The starting design is a 63-residue minibinder set against the small subunit of an archaeal 3-isopropylmalate dehydratase, an enzyme of leucine biosynthesis. Every structure described here is a model, and every gain, loss or tie in binding is a computational estimate rather than a measurement.

Target sequence: MARAWKFGDDIDTDVIIPGRYLVINDPGELAHHIFEGIRPEFARDVRPGDLVVGGSNFGCGSSREHAPLAIRGAGVAAVVARSFARIFFRNAVNIGLTVLVCAEVDRISDGDSLELDLGAGIIRNLTSGEAYQTTPLPPFLREIVEVGGLVNYTKKQVGTA

Starting binder: MTREELKQKFKELVEAVRKAQGPQGSIERSLREERLLIEYFSKLTDELFDEFEKERKEKNGNQ

Here is the predicted structure of the unmutated complex.
């Protein structure tokens, strides 16, 4: 079971990981500073497999991979949002962070217990008893995310005839 | 998979990015941004393939 960490609209990359930490390249070290300006308890209390839930335009602002790296470094299994900034979505897939579009995120409350069925594209809310459809990741993107990102994916493809 | 097959698949990623953004106000800006994203992935694909093919040949000789 995964805890929902609910955020609002227009969560930008500086909110996710402040610019002063962009000299850090290790995801685990970045994760210590994640969301520190708006949810300092996130880094302390997040557990592997938890979900970040956002509104519209998640990941807007600066287009650096440090933001999705910090989220992955914190052990977050997926970011679920109504919509994503273009380059955040790209960067998340590239580094192996699952990103899912869900029109019904407003029905999810902070702290809800969620179960993600990635294969079916369904989020089950164990707290409310509701279920929500996501826009499923195409199989190609799922393969990239499953192997931990584009670099790993490409390395495997070079060895395949 | 060949590098050309991978480049073709990245067009699917670009489409997924567009869908994930939601509605856009300018078709012209959206098309320009999509072209830049396709170019980005094409270049990245070539760079990664060149790097890994070189590494593979150095280790295995003929794989």
């Amino acid at each position: 079971m995964a805890r929902a960490w609910k955020f609002g609209d227009d969560i930008d990359t500086d909110v996710i990981i402040p610019g002063r930490y962009l000299v850090i390249n290790d995801p685990g070290e970045l994760a210590h500073h994640i969301f520190e300006g708006i949810r300092p308890e996130f880094a302390r209390d997040v557990r592997p497999g938890d979900l970040v839930v956002g509104g519209s335009n998640f990941g807007c602002g600066s287009s650096r991979e440090h933001a999705p790296l910090a989220i992955r470094g914190a052990g977050v299994a997926a970011v679920v949002a109504r919509s994503f900034a273009r380059i955040f979505f790209r960067n998340a897939v590239n580094i192996g962070l699952t990103v899912l579009v869900c029109a019904e995120v407003d029905r999810i409350s902070d702290g809800d217990s969620l179960e993600l069925d990635l294969g079916a594209g369904i989020i089950r809310n164990l707290t409310s008893g509701e279920a929500y459809q996501t826009t499923p990741l195409p199989p190609f993107l799922r393969e990239i995310v499953e192997v931990g990102g584009l670099v790993n994916y490409t390395k495997k493809q070079v060895g395949t005839a | 998979m060949t590098r050309e097959e991978l480049k073709q698949k990245f067009k699917e990623l670009v489409e997924a990015v567009r869908k994930a953004q939601g509605p856009q106000g300018s078709i012209e800006r959206s098309l320009r941004e999509e072209r830049l994203l396709i170019e980005y992935f094409s270049k990245l694909t070539d760079e990664l393939f060149d790097e890994f093919e070189k590494e593979r040949k150095e280790k295995n000789g003929n794989q």

The binder lays two helices on a largely helical face of the target. Along the first, binder Leu6, Lys9, Phe10, Leu13, Ala16 and Val17 cover a mostly hydrophobic stretch that includes target Phe89, Pro138, Phe140 and Leu141. The second begins with a salt bridge from binder Glu33 to target Arg86, passes target Arg90 and Leu150, and ends against the target helix carrying Thr154 and Val158.

## Mutant 1: leucine 48 to isoleucine

One would expect this mutant to bind the target more weakly than the starting design. Binder Leu48, in the second helix, packs against target Thr154, whereas the isoleucine version yields no reliable model of the complex. The two residues are equally large and similarly greasy, so shape is the likely issue: isoleucine branches next to the backbone and suits a helix less well.

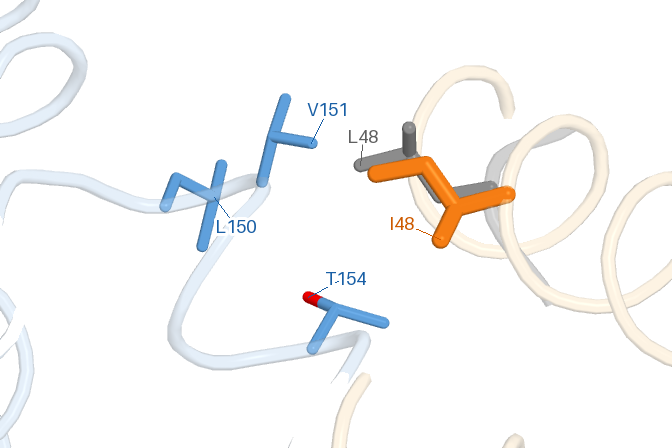
Leucine 48 to isoleucine beside target Leu150, Val151 and Thr154, with the old side chain gray, the new one orange and the target's residues blue. Throughout, dashed lines are the polar contacts of just the one model drawn; the text goes by what most predictions agree on, which may be fewer bonds.

## Mutant 2: phenylalanine 52 to tyrosine

Changing phenylalanine 52 to tyrosine is predicted to reduce affinity. Late in the second helix, the binder's ring lies across target Val151, Thr154, Lys155 and Val158. With tyrosine, the placement of the binder becomes uncertain. The added hydroxyl may crowd this patch, or be shielded from water without finding a hydrogen-bond partner.

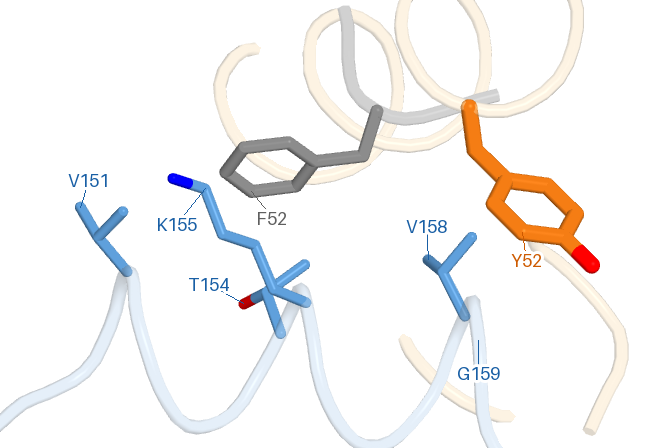
Phenylalanine 52 to tyrosine, with target Val151, Thr154, Lys155 and Val158.

## Mutant 3: methionine 1 to glutamine

The binder with methionine 1 changed to glutamine is computed to underperform the best design so far, still the starting one. Met1 sits just ahead of the binder's first helix and rests on target Gln157. The mutant has no trustworthy docked position. Glutamine has a similar length, but its polar amide may be a poor substitute for methionine's nonpolar tip.

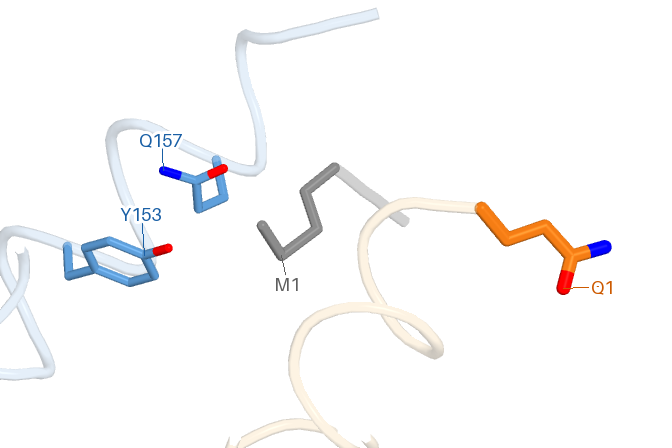
Methionine 1 to glutamine, overlaid on the earlier pose near target Tyr153 and Gln157.

## Mutant 4: valine 17 to aspartate

With valine 17 changed to aspartate, the binder's modelled hold on the target is weaker. Val17, in the binder's first helix, touches target Arg86 and Phe89; with aspartate, no convincing complex emerges. A carboxylate near an arginine might seem attractive, but stripping water from that charge beside an aromatic ring probably costs more than any pairing returns.

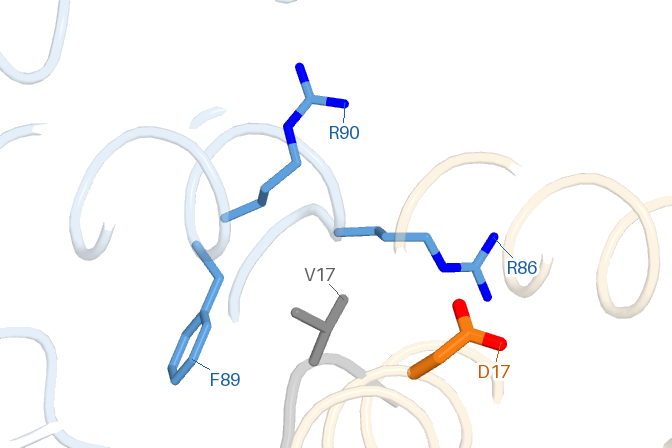
Valine 17 to aspartate, overlaid on the earlier pose with target Arg86, Phe89 and Arg90.

## Mutant 5: leucine 48 to tryptophan

Changing leucine 48 to tryptophan would be expected to loosen binding relative to the best design so far. The binder's leucine has a defined seat on target Thr154, but the tryptophan mutant cannot be placed with confidence. Taken with the isoleucine result, this suggests a space fitted to leucine, which tolerates neither different branching nor a much bigger ring.

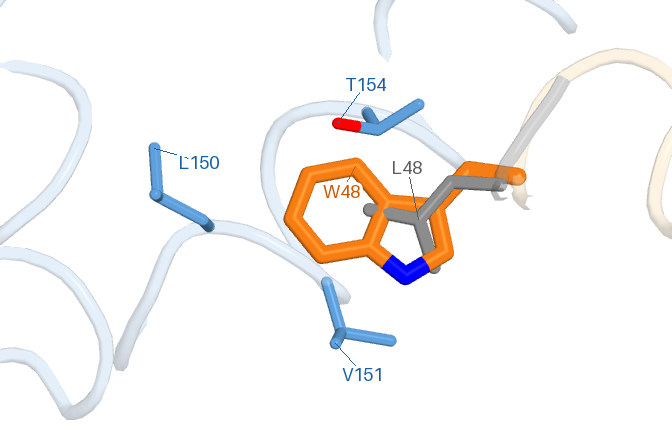
Leucine 48 to tryptophan, beside target Leu150, Val151 and Thr154.

## Mutant 6: phenylalanine 41 to methionine

In the calculation, phenylalanine 41 to methionine is an affinity-lowering mutation. Midway along the binder's second helix, Phe41 packs against target Arg90, and the methionine version leaves the binding geometry unresolved. A flat ring offers an arginine a broad, rigid surface, which a thin and flexible chain presumably cannot reproduce.

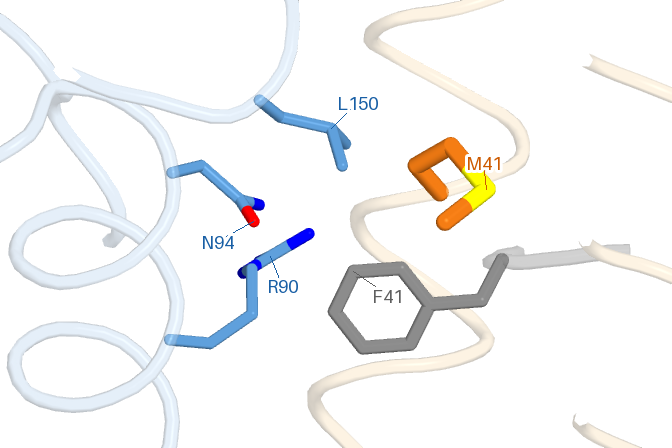
Phenylalanine 41 to methionine, with target Arg90, Asn94 and Leu150.

## Mutant 7: alanine 16 to valine

The binder with alanine 16 changed to valine is predicted to roughly match the best design so far. Both side chains, projecting from the first helix, touch target Pro138. Far away, binder Arg56 gains a hydrogen bond to the backbone of target Val158, with no clear net benefit. There seems to be room for valine but no new partner for it, and alanine stays.

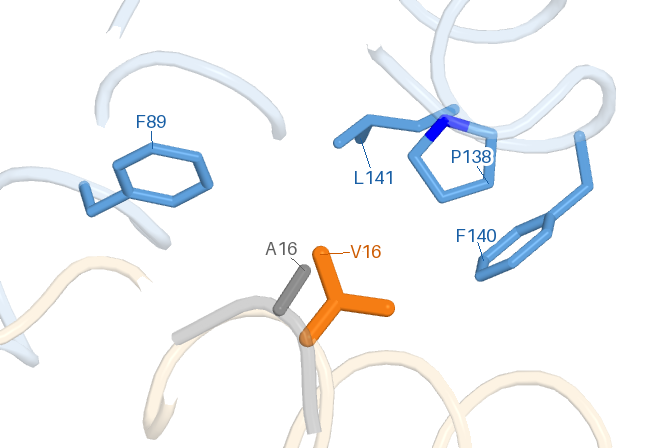
Alanine 16 to valine, with target Phe89, Pro138, Phe140 and Leu141.

## Mutant 8: phenylalanine 10 to tryptophan

When phenylalanine 10 becomes tryptophan, the computed grip on the target weakens. Phe10 reaches from the binder's first helix to target Phe140 and Leu150, while the tryptophan mutant has no dependable pose. The site already receives an aromatic ring, and a larger one may push the surfaces apart.

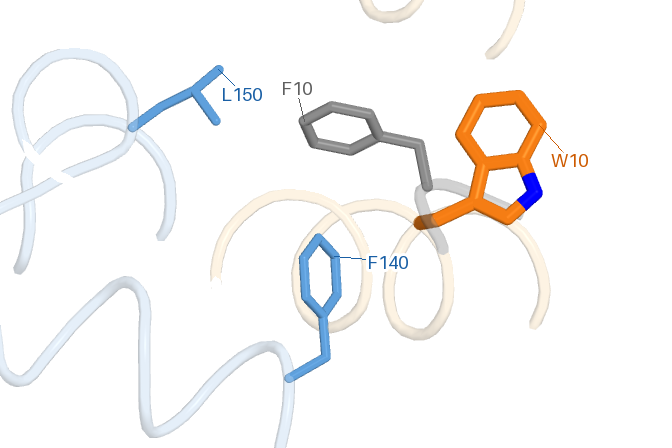
Phenylalanine 10 to tryptophan, overlaid on the earlier pose with target Phe140 and Leu150.

## Mutant 9: tyrosine 40 to leucine

One would expect weaker binding after changing tyrosine 40 to leucine. Binder Tyr40 lies against target Arg90, as its neighbor Phe41 does, and with leucine the model no longer settles on a clear complex. Losing either ring is unfavorable, which suggests that this arginine prefers aromatic company.

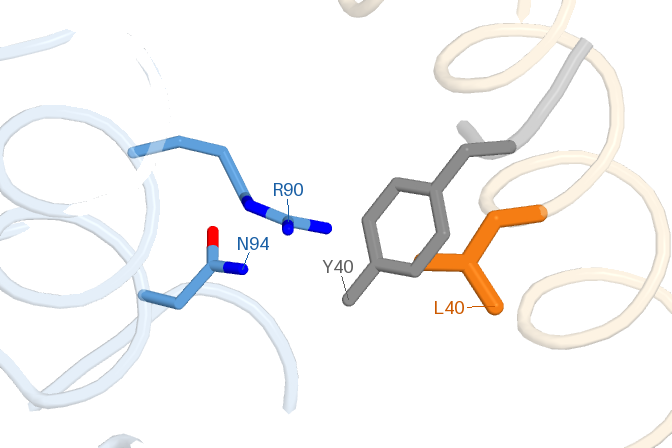
Tyrosine 40 to leucine, near target Arg90 and Asn94.

## Mutant 10: phenylalanine 49 to asparagine

Phenylalanine 49 to asparagine is modelled as an affinity-reducing mutation. The ring, on the binder's second helix, covers target Thr154 and Val158; the mutant's contacts cannot be read with any certainty. Asparagine is short, polar and a poor helix former, so it plausibly gives up both nonpolar packing and helical stability. The starting design remains the best so far.

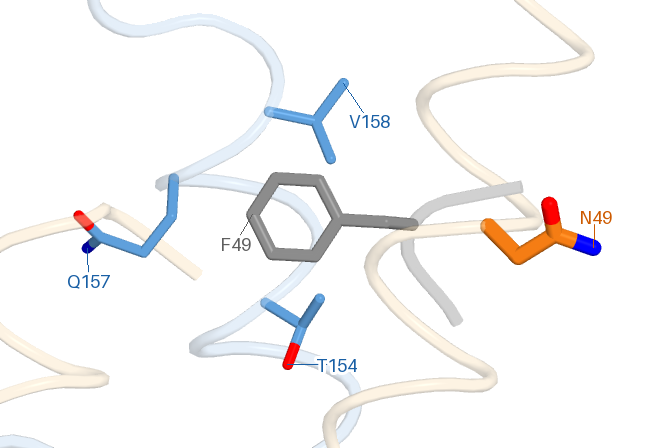
Phenylalanine 49 to asparagine, overlaid on the earlier pose with target Thr154, Gln157 and Val158.

## Mutant 11: leucine 13 to tyrosine

The binder with leucine 13 changed to tyrosine is predicted to outbind the best design so far. From the middle of the first helix, leucine packs only on target Leu141. Tyrosine keeps that partner and also reaches target Phe89, Thr135, Leu137 and Pro138, apparently filling a hollow that leucine leaves open.

The pose shifts as well. The backbone of binder Met1 gains a hydrogen bond to target Gln157, binder Gln21 meets target Val101, and binder Leu37 meets target Phe89. In exchange, binder Phe10 leaves target Leu150, binder Val17 leaves target Arg86, and binder Ala20 loses its backbone hydrogen bond with target Phe84. The benefit may therefore come from the new seating as well as the ring itself. Tyr13 is carried forward.

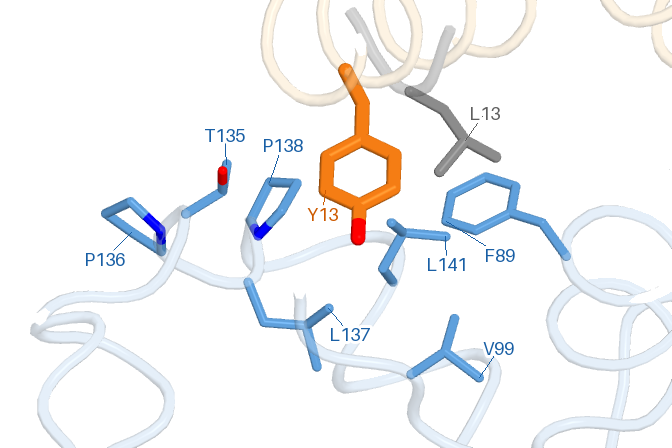
Leucine 13 to tyrosine, with the old binder overlaid on the new pose among target Phe89, Thr135, Leu137, Pro138 and Leu141.

## Mutant 12: glutamine 21 to methionine

With glutamine 21 changed to methionine, the predicted hold is far weaker than that of the best design so far, now the Tyr13 binder. Gln21, at the end of the binder's first helix, packs on target Val101, and the mutant gives no credible arrangement. That contact does not explain the loss, since methionine should suit a valine. The amide's ability to hydrogen-bond with the nearby target loop may be what matters.

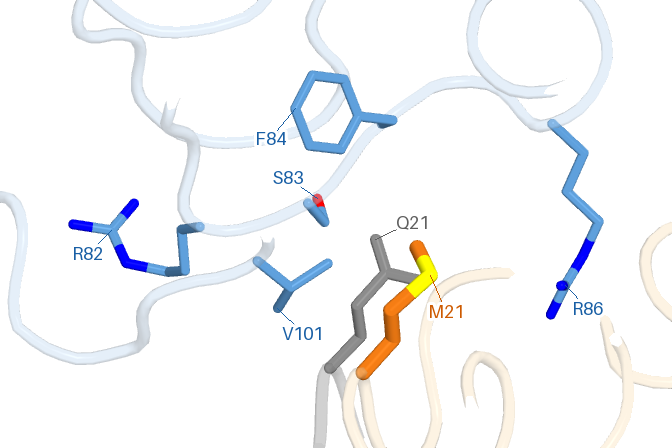
Glutamine 21 to methionine, with target Ser83, Phe84, Arg86 and Val101.

## Mutant 13: lysine 9 to glutamate

One would expect the lysine 9 to glutamate mutant to bind much more weakly than the best design so far. Lys9, in the binder's first helix, lies on target Phe140; with glutamate the docking is unreliable. Lysine offers the ring a long hydrocarbon stem and a positive charge. Glutamate is shorter, and its negative charge probably sits poorly against an aromatic face.

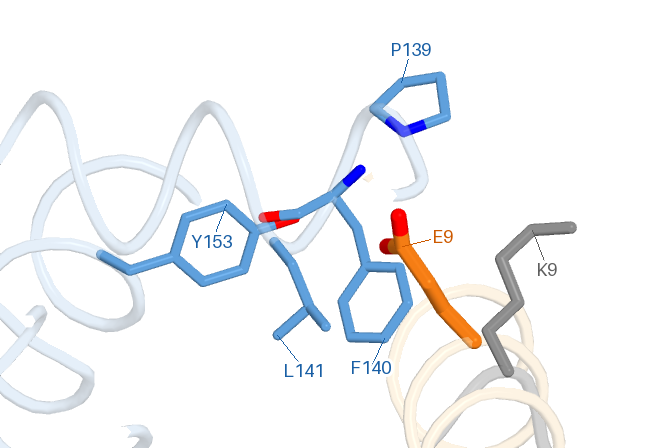
Lysine 9 to glutamate, overlaid on the earlier pose with target Pro139, Phe140, Leu141 and Tyr153.

## Mutant 14: alanine 20 to valine

Alanine 20 to valine is computed to cut affinity sharply. Near the end of the first helix, binder Ala20 only grazes target Thr135, yet the valine mutant has no well-defined bound position. So light a contact says little about why. Perhaps the helix runs too close to the target here to accept a branched side chain.

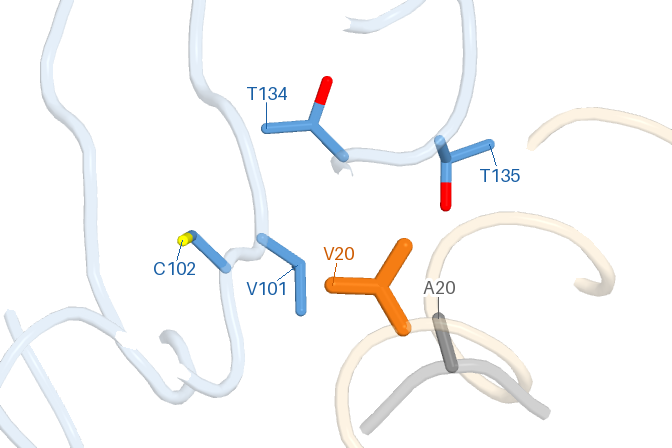
Alanine 20 to valine, overlaid on the earlier pose with target Val101, Thr134 and Thr135.

## Mutant 15: methionine 1 to threonine

The binder with methionine 1 changed to threonine is predicted to fall far short of the best design so far. In the shifted pose, binder Met1 packs on target Phe140 and hydrogen-bonds through its backbone to target Gln157. The mutant cannot be positioned reliably. Threonine could in principle make the same backbone bond, so, as with glutamine, the missing nonpolar side chain is the likelier cause.

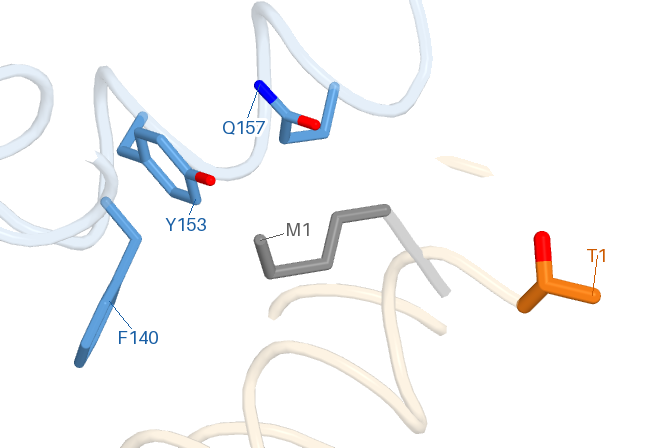
Methionine 1 to threonine, overlaid on the earlier pose with target Phe140, Tyr153 and Gln157.

## Mutant 16: valine 14 to leucine

With valine 14 changed to leucine, the modelled hold on the target is far stronger than in the best design so far. Valine, next to Tyr13 in the binder's first helix, scarcely reaches target Phe89, whereas the longer leucine packs against it. Binder Phe10 also regains target Leu150, Tyr13 adds target Phe140, and Ala20 meets target Val101, while binder Leu37 and Phe49 lose touch with target Arg90 and Gln157, respectively. Leucine likely closes a gap and, being the better helix former, may steady the whole helix. Leu14 is kept.

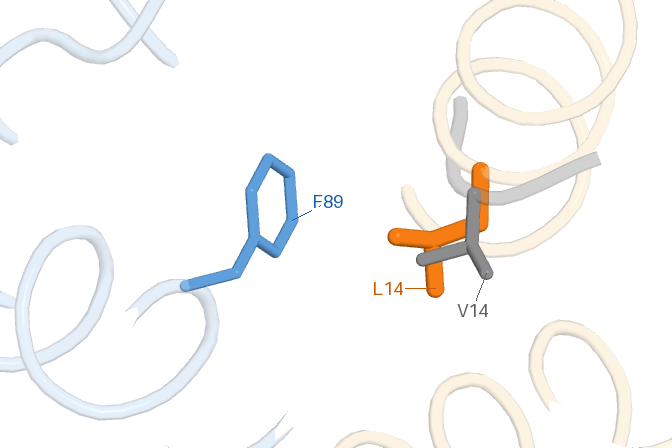
Valine 14 to leucine, beside target Phe89.

## The final design

The best design overall carries leucine 13 to tyrosine and valine 14 to leucine. It is predicted to bind far better than the start, with a confidently modelled interface.

Final binder: MTREELKQKFKEYLEAVRKAQGPQGSIERSLREERLLIEYFSKLTDELFDEFEKERKEKNGNQ

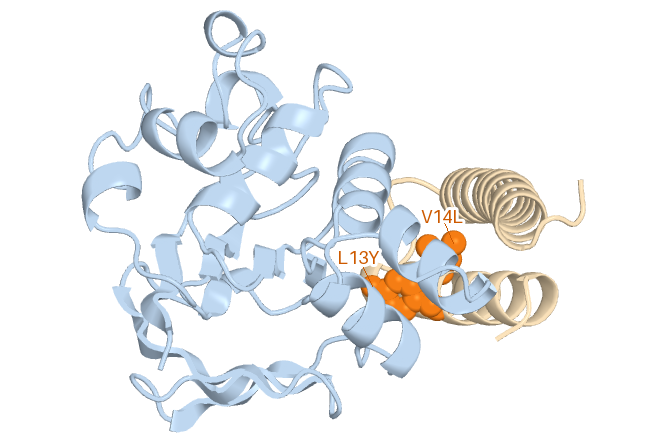
The whole final complex, with the target pale blue, the binder pale orange and the side chains that differ from the start as orange spheres.

## What this target wants

The predictions favor fuller packing around target Phe89, Pro138, Phe140 and Leu141. On the binder's first helix, that means tyrosine at 13 and leucine at 14 (tested only alongside Tyr13), flanked by Lys9, Phe10 and a nonpolar Val17. Position 16 accepts alanine or valine, while alanine is preferred at 20 and methionine at 1. Glutamine is favored at 21, where in the final model it hydrogen-bonds to the backbone of target Phe84.

On the second helix, the predictions favor aromatic rings at 40 and 41 against target Arg90, with binder Tyr40 also hydrogen-bonding to target Asn94. Binder Leu48, Phe49 and Phe52 supply nonpolar cover from target Leu150 to Val158. The salt bridge from binder Glu33 to target Arg86 is present in both the starting and final models, though no mutant tests it.

The models argue against negative charge at binder positions 9 and 17, polar replacements at 1, 49 and 52, tryptophan at 10 and 48, and branching next to the backbone at 20 and 48. Added bulk is favored only where it appears to fill unused space, around target Phe89.